A binder for this site faced a problem of mixed chemistry. The target, an endonuclease/exonuclease/phosphatase domain protein from Leptospira interrogans, offered strands whose backbones needed hydrogen-bond partners, with greasy side chains among them and a partly charged helix alongside. All contacts and outcomes here came from a structure prediction model, and real binding may differ.

The target sequence: MNAENFKLKIASYDTLTLYLTKREEIKDENGFSSRRIPRSDLDFQKIREHLLQIDADILAIQNLRNEAEALNILSEDYSCFVNKRSTQSHREIGICWKKNKFSISNIQIHKADIPLFLKLSIIKRDS

The starting binder, our first lead: QSLETLDGFLLVEEVEMKDSVKARLLITGPSSEARREAIDSPEGLEKVRKEWKEKIEKYIKENQ

Predicted complex (target, then binder):
Amino acid sequence: MNAENFKLKIASYDTLTLYLTKREEIKDENGFSSRRIPRSDLDFQKIREHLLQIDADILAIQNLRNEAEALNILSEDYSCFVNKRSTQSHREIGICWKKNKFSISNIQIHKADIPLFLKLSIIKRDS
Amino acid sequence: QSLETLDGFLLVEEVEMKDSVKARLLITGPSSEARREAIDSPEGLEKVRKEWKEKIEKYIKENQ
């Protein structure tokens, strides 16, 4: 008896630098515009709520600093791996997955162009 | 799936995987040209989403 196929919901999120707001014009005391500032807790809450609604099985995240930032915008259901090939970059690439549903291995991050390719192996866990 | 809501580019799709074996998966981001198209219009975003899904499905088929 063959096992049946399953559907996998996959998301790719390019944050355009996760810890900063989107570009907004904010004038300083001299009238000069500021483009971006650190995101507030409310901004992160909105991101987290949206990603919860999507409820992806696997999420690739681009332009973050580390695994803690990825986990901060996801539920406890996820494990994450963030590429540490660039030690001082907010341009890191990560992959997150539903840890109780899948086993992930053989993660390969390729810089084929911009953006990067991610290759991985996945095994669905038995329930 | 609104990019404006998340302040970035978010692509979401469902693909079918074979349950009986270890599966291999390719996840890509859009190219620089595709990112420009996605920024410029809803049509560009849809084109990027379709191309992204096709690349993933092709990889799955070739590597199961």

The binder's first strand paired with the target from F6 to D14, and its second with target L118 to I122. A script chose the edits, always to binder residues, and each step was compared with the current lead.

We began with E13D and M17A, and computed binding went down. Both first-strand residues kept their backbone hydrogen bonds, but the small alanine no longer reached target L8. The binder's second strand also lost backbone bonds to target L118 and L120. That looser pairing may have been the cost, though neither edit could be singled out.

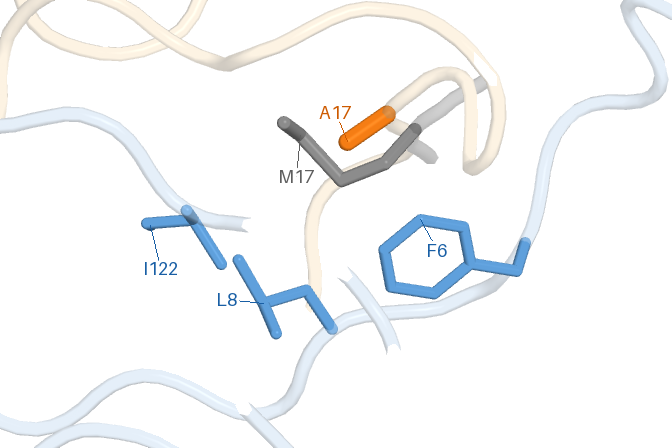
M17A beside target F6, L8 and I122, with the old side chain gray, the new one orange and the target's residues blue. In every panel, a dashed line is a polar contact in that particular model; the text goes by what most predictions agree on, which may be fewer bonds.

With E4G, D19K and T28P, the modelled interaction got stronger, and all three were carried forward. Binder G4 had no steady contact, and P28 lay against target F117 as threonine had. The clearest change was in a binder loop, where K19 gave up packing on target A3 and F6 but made a backbone bond with target E4. Removing a negative charge beside that glutamate plausibly helped.

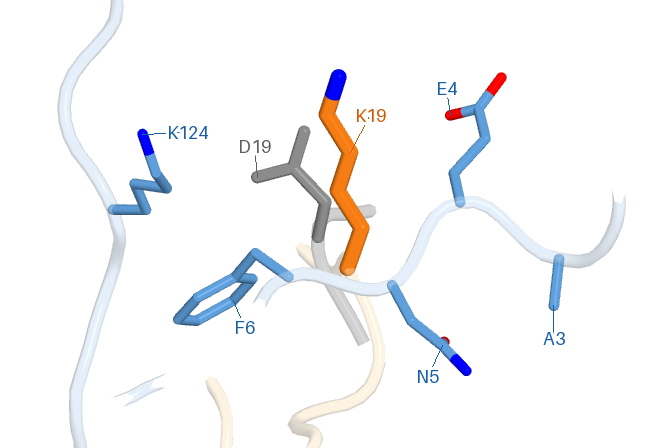
D19K with target A3, E4, N5 and F6.

Next came V12T, E16H and R35K, which scored level with the current lead and were left behind. Binder T12 still touched target I54, trading K9 for A11, while binder H16 settled against target K7. On the binder's first helix, lysine preserved arginine's salt bridge to target D14, suggesting that either positive side chain could serve.

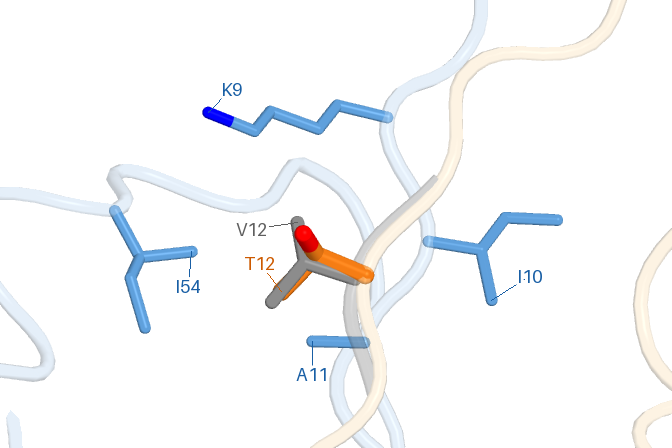
V12T with target K9, A11 and I54.

L11F and R35F together sent computed binding sharply down. Binder F11 kept the backbone bond with target S12, but an uncharged ring at 35 could not form the salt bridge to target D14. Binder Y59 also came off target K119. The lost charge pair was one possible cause, and extra bulk at 11 another.

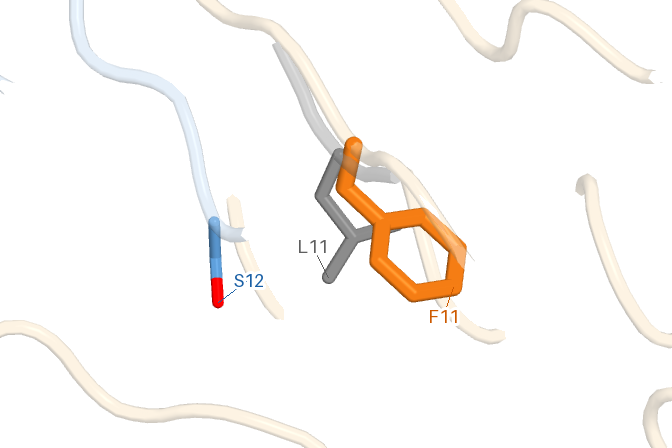
L11F beside target S12.

The combination of L11V, L26D and G29A scored far below the current lead. Binder V11 paired as before, while A29 lost glycine's backbone bond to target L116. On the second strand, leucine 26 had covered target F117 and K119, and aspartate reached only F117. A short, charged group was probably a poor partner for that ring and the lysine's hydrocarbon stem.

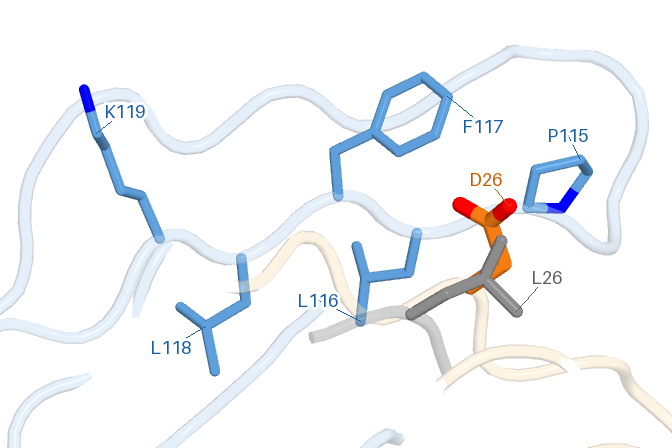
L26D with target F117 and K119.

Then K22E and R24K made the design more likely to bind, by the model, and it became the current lead. Binder K22 had simply rested on target S121, whereas glutamate, a good acceptor, added hydrogen bonds to S121 and N106. Position 24 only grazed the target either way, so the glutamate seemed the likelier contributor, although it was not tested alone.

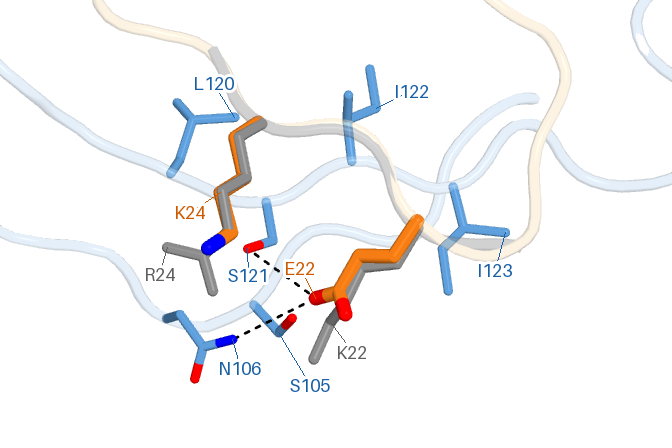
K22E and R24K with target N106, L120 and S121.

K19R, E22R and A23L underperformed by a wide margin in silico. Binder R19 lost the lysine's backbone bond to target E4 and its salt bridge to target D126. Binder R22, a donor in place of an acceptor, left target N106 and S121 for I123. New packing between binder L23 and target F6 apparently could not compensate.

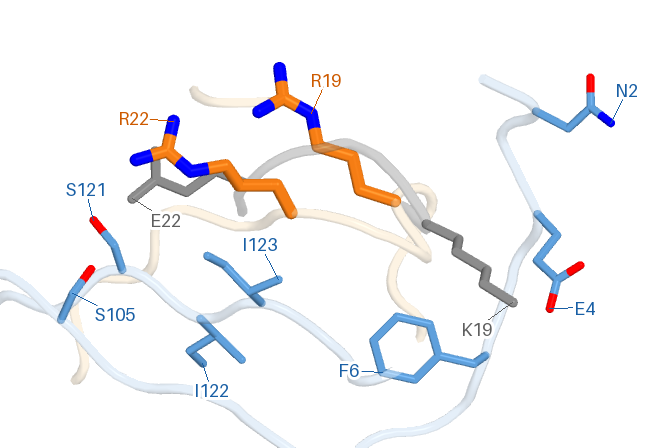
K19R and E22R with target E4, F6, S121 and I123.

After F9W and V15W, the modelled interaction was much weaker. Both tryptophans kept their predecessors' contacts, with target D14 at position 9 and target L8 and I10 at position 15. Elsewhere, binder E22 left target S121 and binder L25 left target I10. Perhaps the large rings nudged the second strand aside.

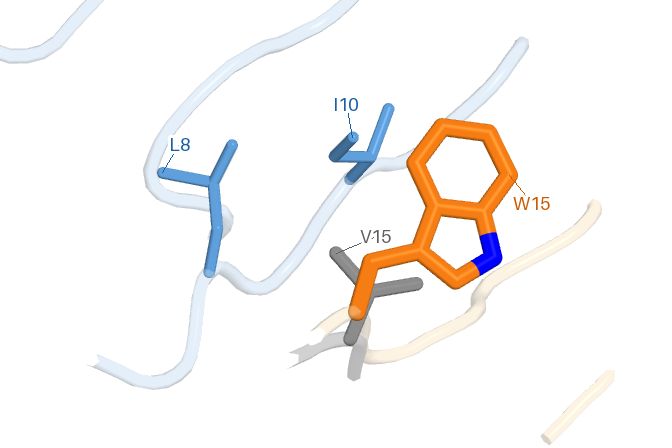
V15W beside target L8 and I10.

A step combining D7E, L10P and L25I lowered computed binding. In the binder's opening loop, position 7 moved off target K22, gained a backbone bond to R39 and touched K46, but brought its negative charge close to target D43. Binder P10 lost leucine's hold on target L51 and I54, and I25 exchanged target I10 for I122. Charge repulsion and thinner hydrophobic packing were both reasonable suspects.

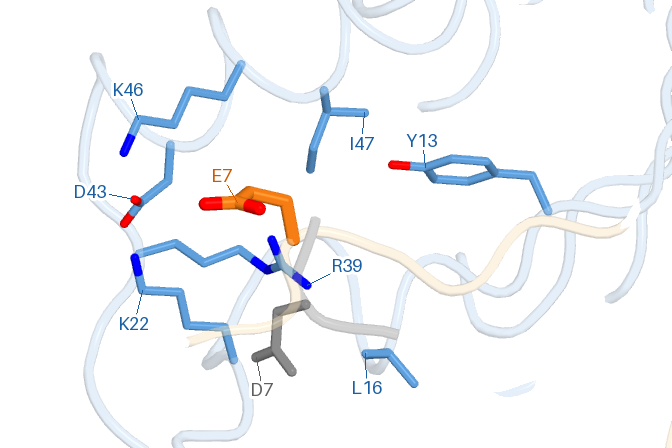
D7E with target K22, R39, D43 and K46.

E13F, S20N and W52M left predicted binding about where it was, and the current lead stayed. Binder F13 added packing on target I10, and N20 hydrogen-bonded to target D126. On the second helix, however, methionine only brushed target S12, where tryptophan had covered I10, A11 and S12. Gains and losses may have cancelled.

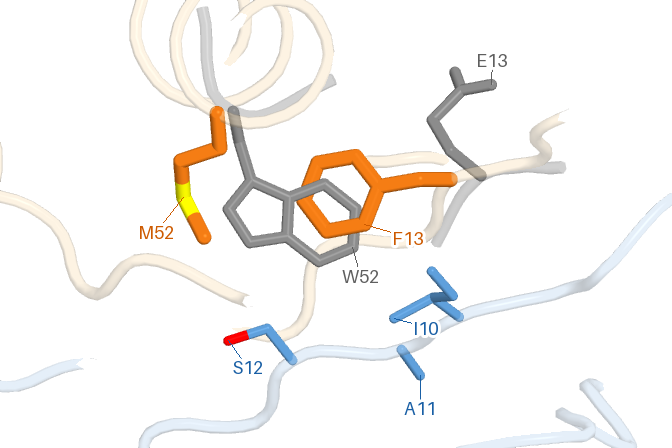
E13F and W52M with target I10, A11 and S12.

With L11A, E14D and W52Y, the design scored far below the current lead, and the model could not place it with confidence. Previously, binder L11 had paired with target S12, E14 had lain on target K9, and W52 had covered target I10 to S12. Every replacement was smaller, but without a reliable structure the cause remained open.

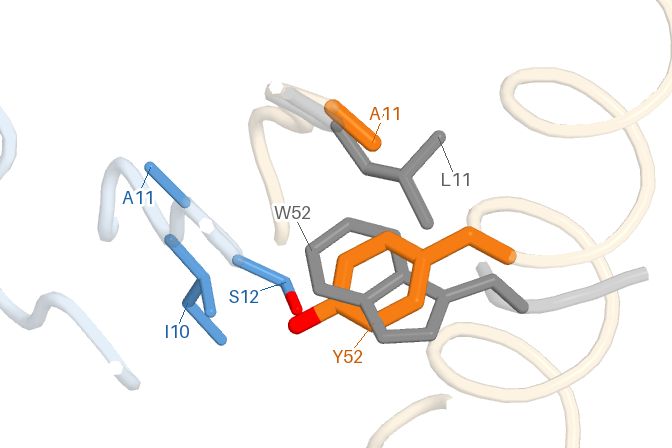
W52Y and L11A with target I10, A11 and S12.

L6K and P28L made binding less likely, by the model. Binder L28 gained packing on target F117, but the opening loop lost leucine 6's contacts with target Y13, I47 and H50. The lysine merely skimmed nearby residues, including target K22, R23 and R39. That patch seemed to prefer a hydrophobic side chain.

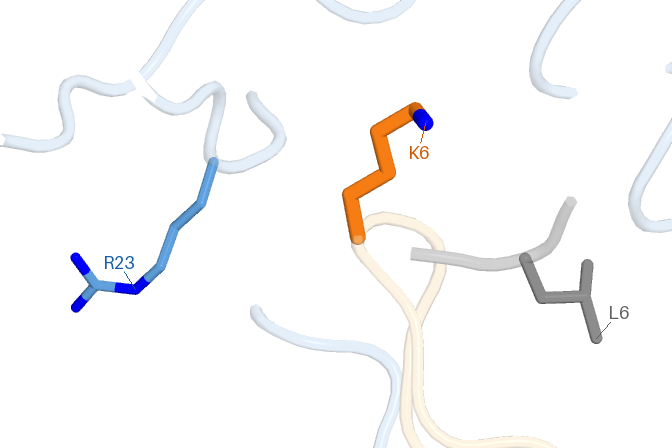
L6K near target R23, with the old binder laid onto the new pose.

When D7L was paired with Y59D, computed binding fell steeply. Binder L7 actually gained contacts, packing on target D43, K46 and I47 and making backbone bonds to Y13 and R39. On the second helix, though, D59 lost the tyrosine's contact with target K119. Opposite charge evidently did not replace a ring lying along that lysine, making this the likelier source of the drop.

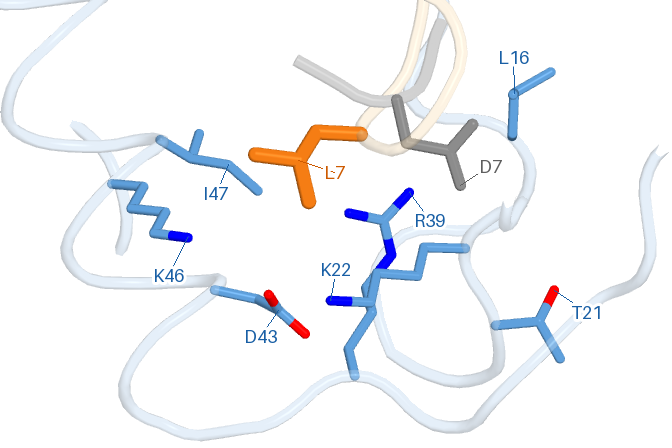
D7L with target R39, D43, K46 and I47.

V12M, M17I and K55N produced a much weaker modelled interaction. Binder M12 still met target K9 and I54, I17 still met target F6 and L8, and position 55 lost only a glancing touch on target P115. Binder Y59 again left target K119, but the contacts did not explain so large a fall.

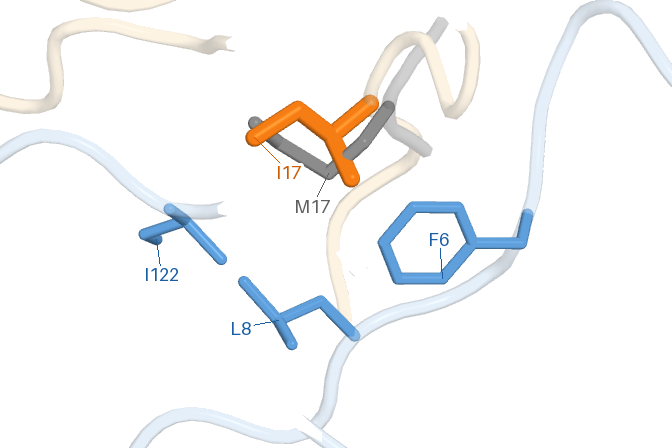
M17I with target F6, L8 and I122.

The pair L6A and F9N also underperformed heavily in silico. Alanine gave up binder L6's packing on target Y13, I47 and H50, while binder N9 kept its backbone bond with target D14 but lost the ring's packing there. Like the earlier lysine, alanine suggested that this loop benefited from hydrophobic bulk at 6.

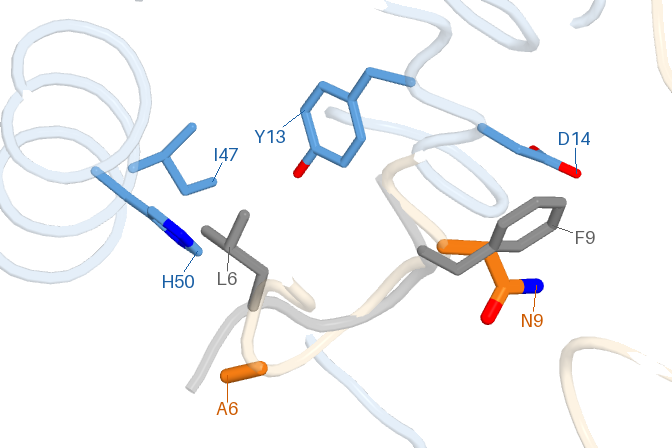
F9N and L6A with target Y13, D14, I47 and H50.

D7Y and A23N scored above the current lead, and both were kept. Binder N23 made the same backbone bond to target I122 as alanine. Binder Y7 left target K22, formed a backbone bond to target Y13 and lay against D43, K46 and I47 on the target's helix. An uncharged ring probably suited this mixed surface, covering hydrocarbon without repelling D43.

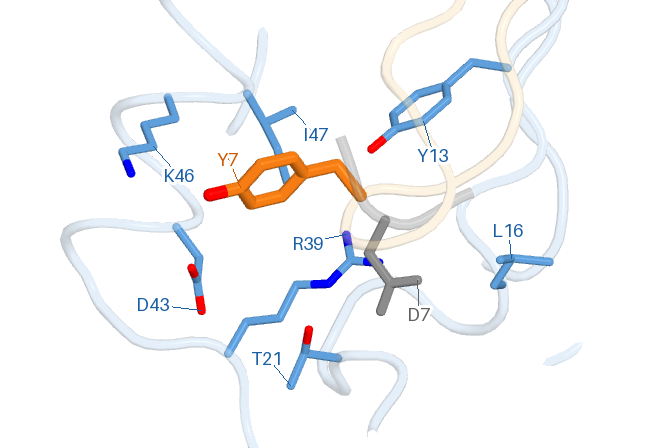
D7Y with target Y13, D43, K46 and I47.

With M17A, V21G and I39M, computed binding went up, giving a new current lead. Binder G21 barely met the target, and M39 made no steady contact. This time A17 retained both target F6 and L8, while binder L25 gained target L8 and I122, and binder K19 gained target F6. Alanine may have let its neighbours settle closer, but it had also appeared in a losing step, so its value seemed to depend on context.

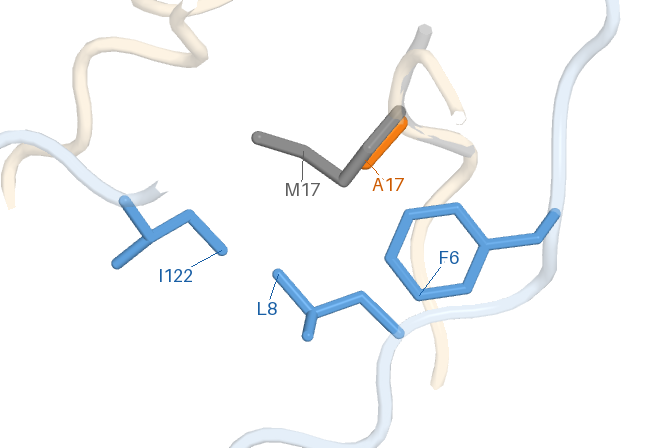
M17A with target F6, L8 and I122.

G29P, S32E and W52F made no clear difference to the modelled interaction and were not kept. Binder P29, lacking a backbone NH, lost the bond to target L116 but packed on L116 and Q62. Binder E32 stayed clear of the target, and F52 retained only target S12. Full tryptophan coverage therefore seemed dispensable here.

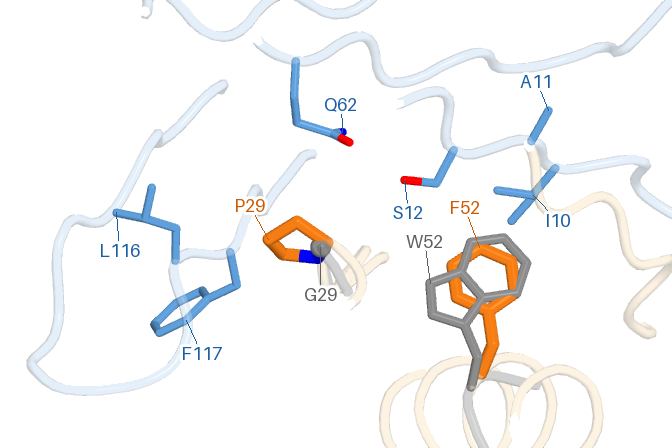
G29P and W52F with target S12, Q62 and L116.

The best design overall carried E4G, D7Y, M17A, D19K, V21G, K22E, A23N, R24K, T28P and I39M. It scored far above the start, with a confidently predicted interface.

Its sequence: QSLGTLYGFLLVEEVEAKKSGENKLLIPGPSSEARREAMDSPEGLEKVRKEWKEKIEKYIKENQ

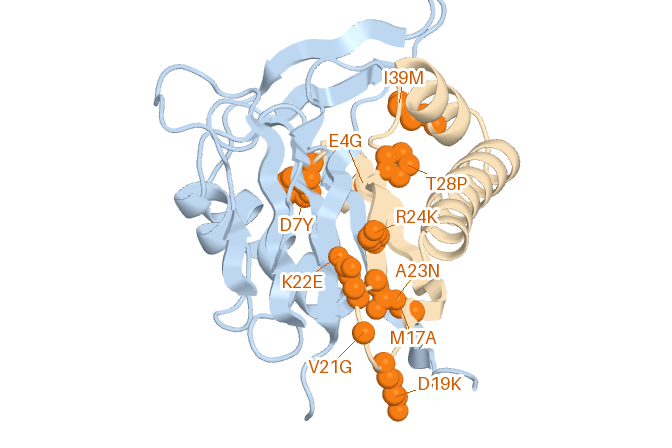
The whole final complex, with the target pale blue, the binder pale orange and side chains that differ from the start as orange spheres.

So what did this target want? The predictions favored two paired binder strands, one along target F6 to D14 and the other along L116 to I122. They favored moderate hydrophobic side chains at binder 10, 15, 25, 26 and 27, covering target I54, L8, I10, F117 and L120. Around that core they preferred tyrosine at binder 7 against the target's helix, lysine at 19 near target E4, an acceptor at 22 for target S121, and tyrosine at 59 on target K119.

Leucines at binder 6 and 11 and a positive charge at 35 looked worth keeping, although the final interface showed no steady contact for 6 or 35. The predictions argued against acids at binder 7, 26 and 59, tryptophans at 9 and 15, and proline at 10. Because edits always came in groups, each of these preferences remained an inference.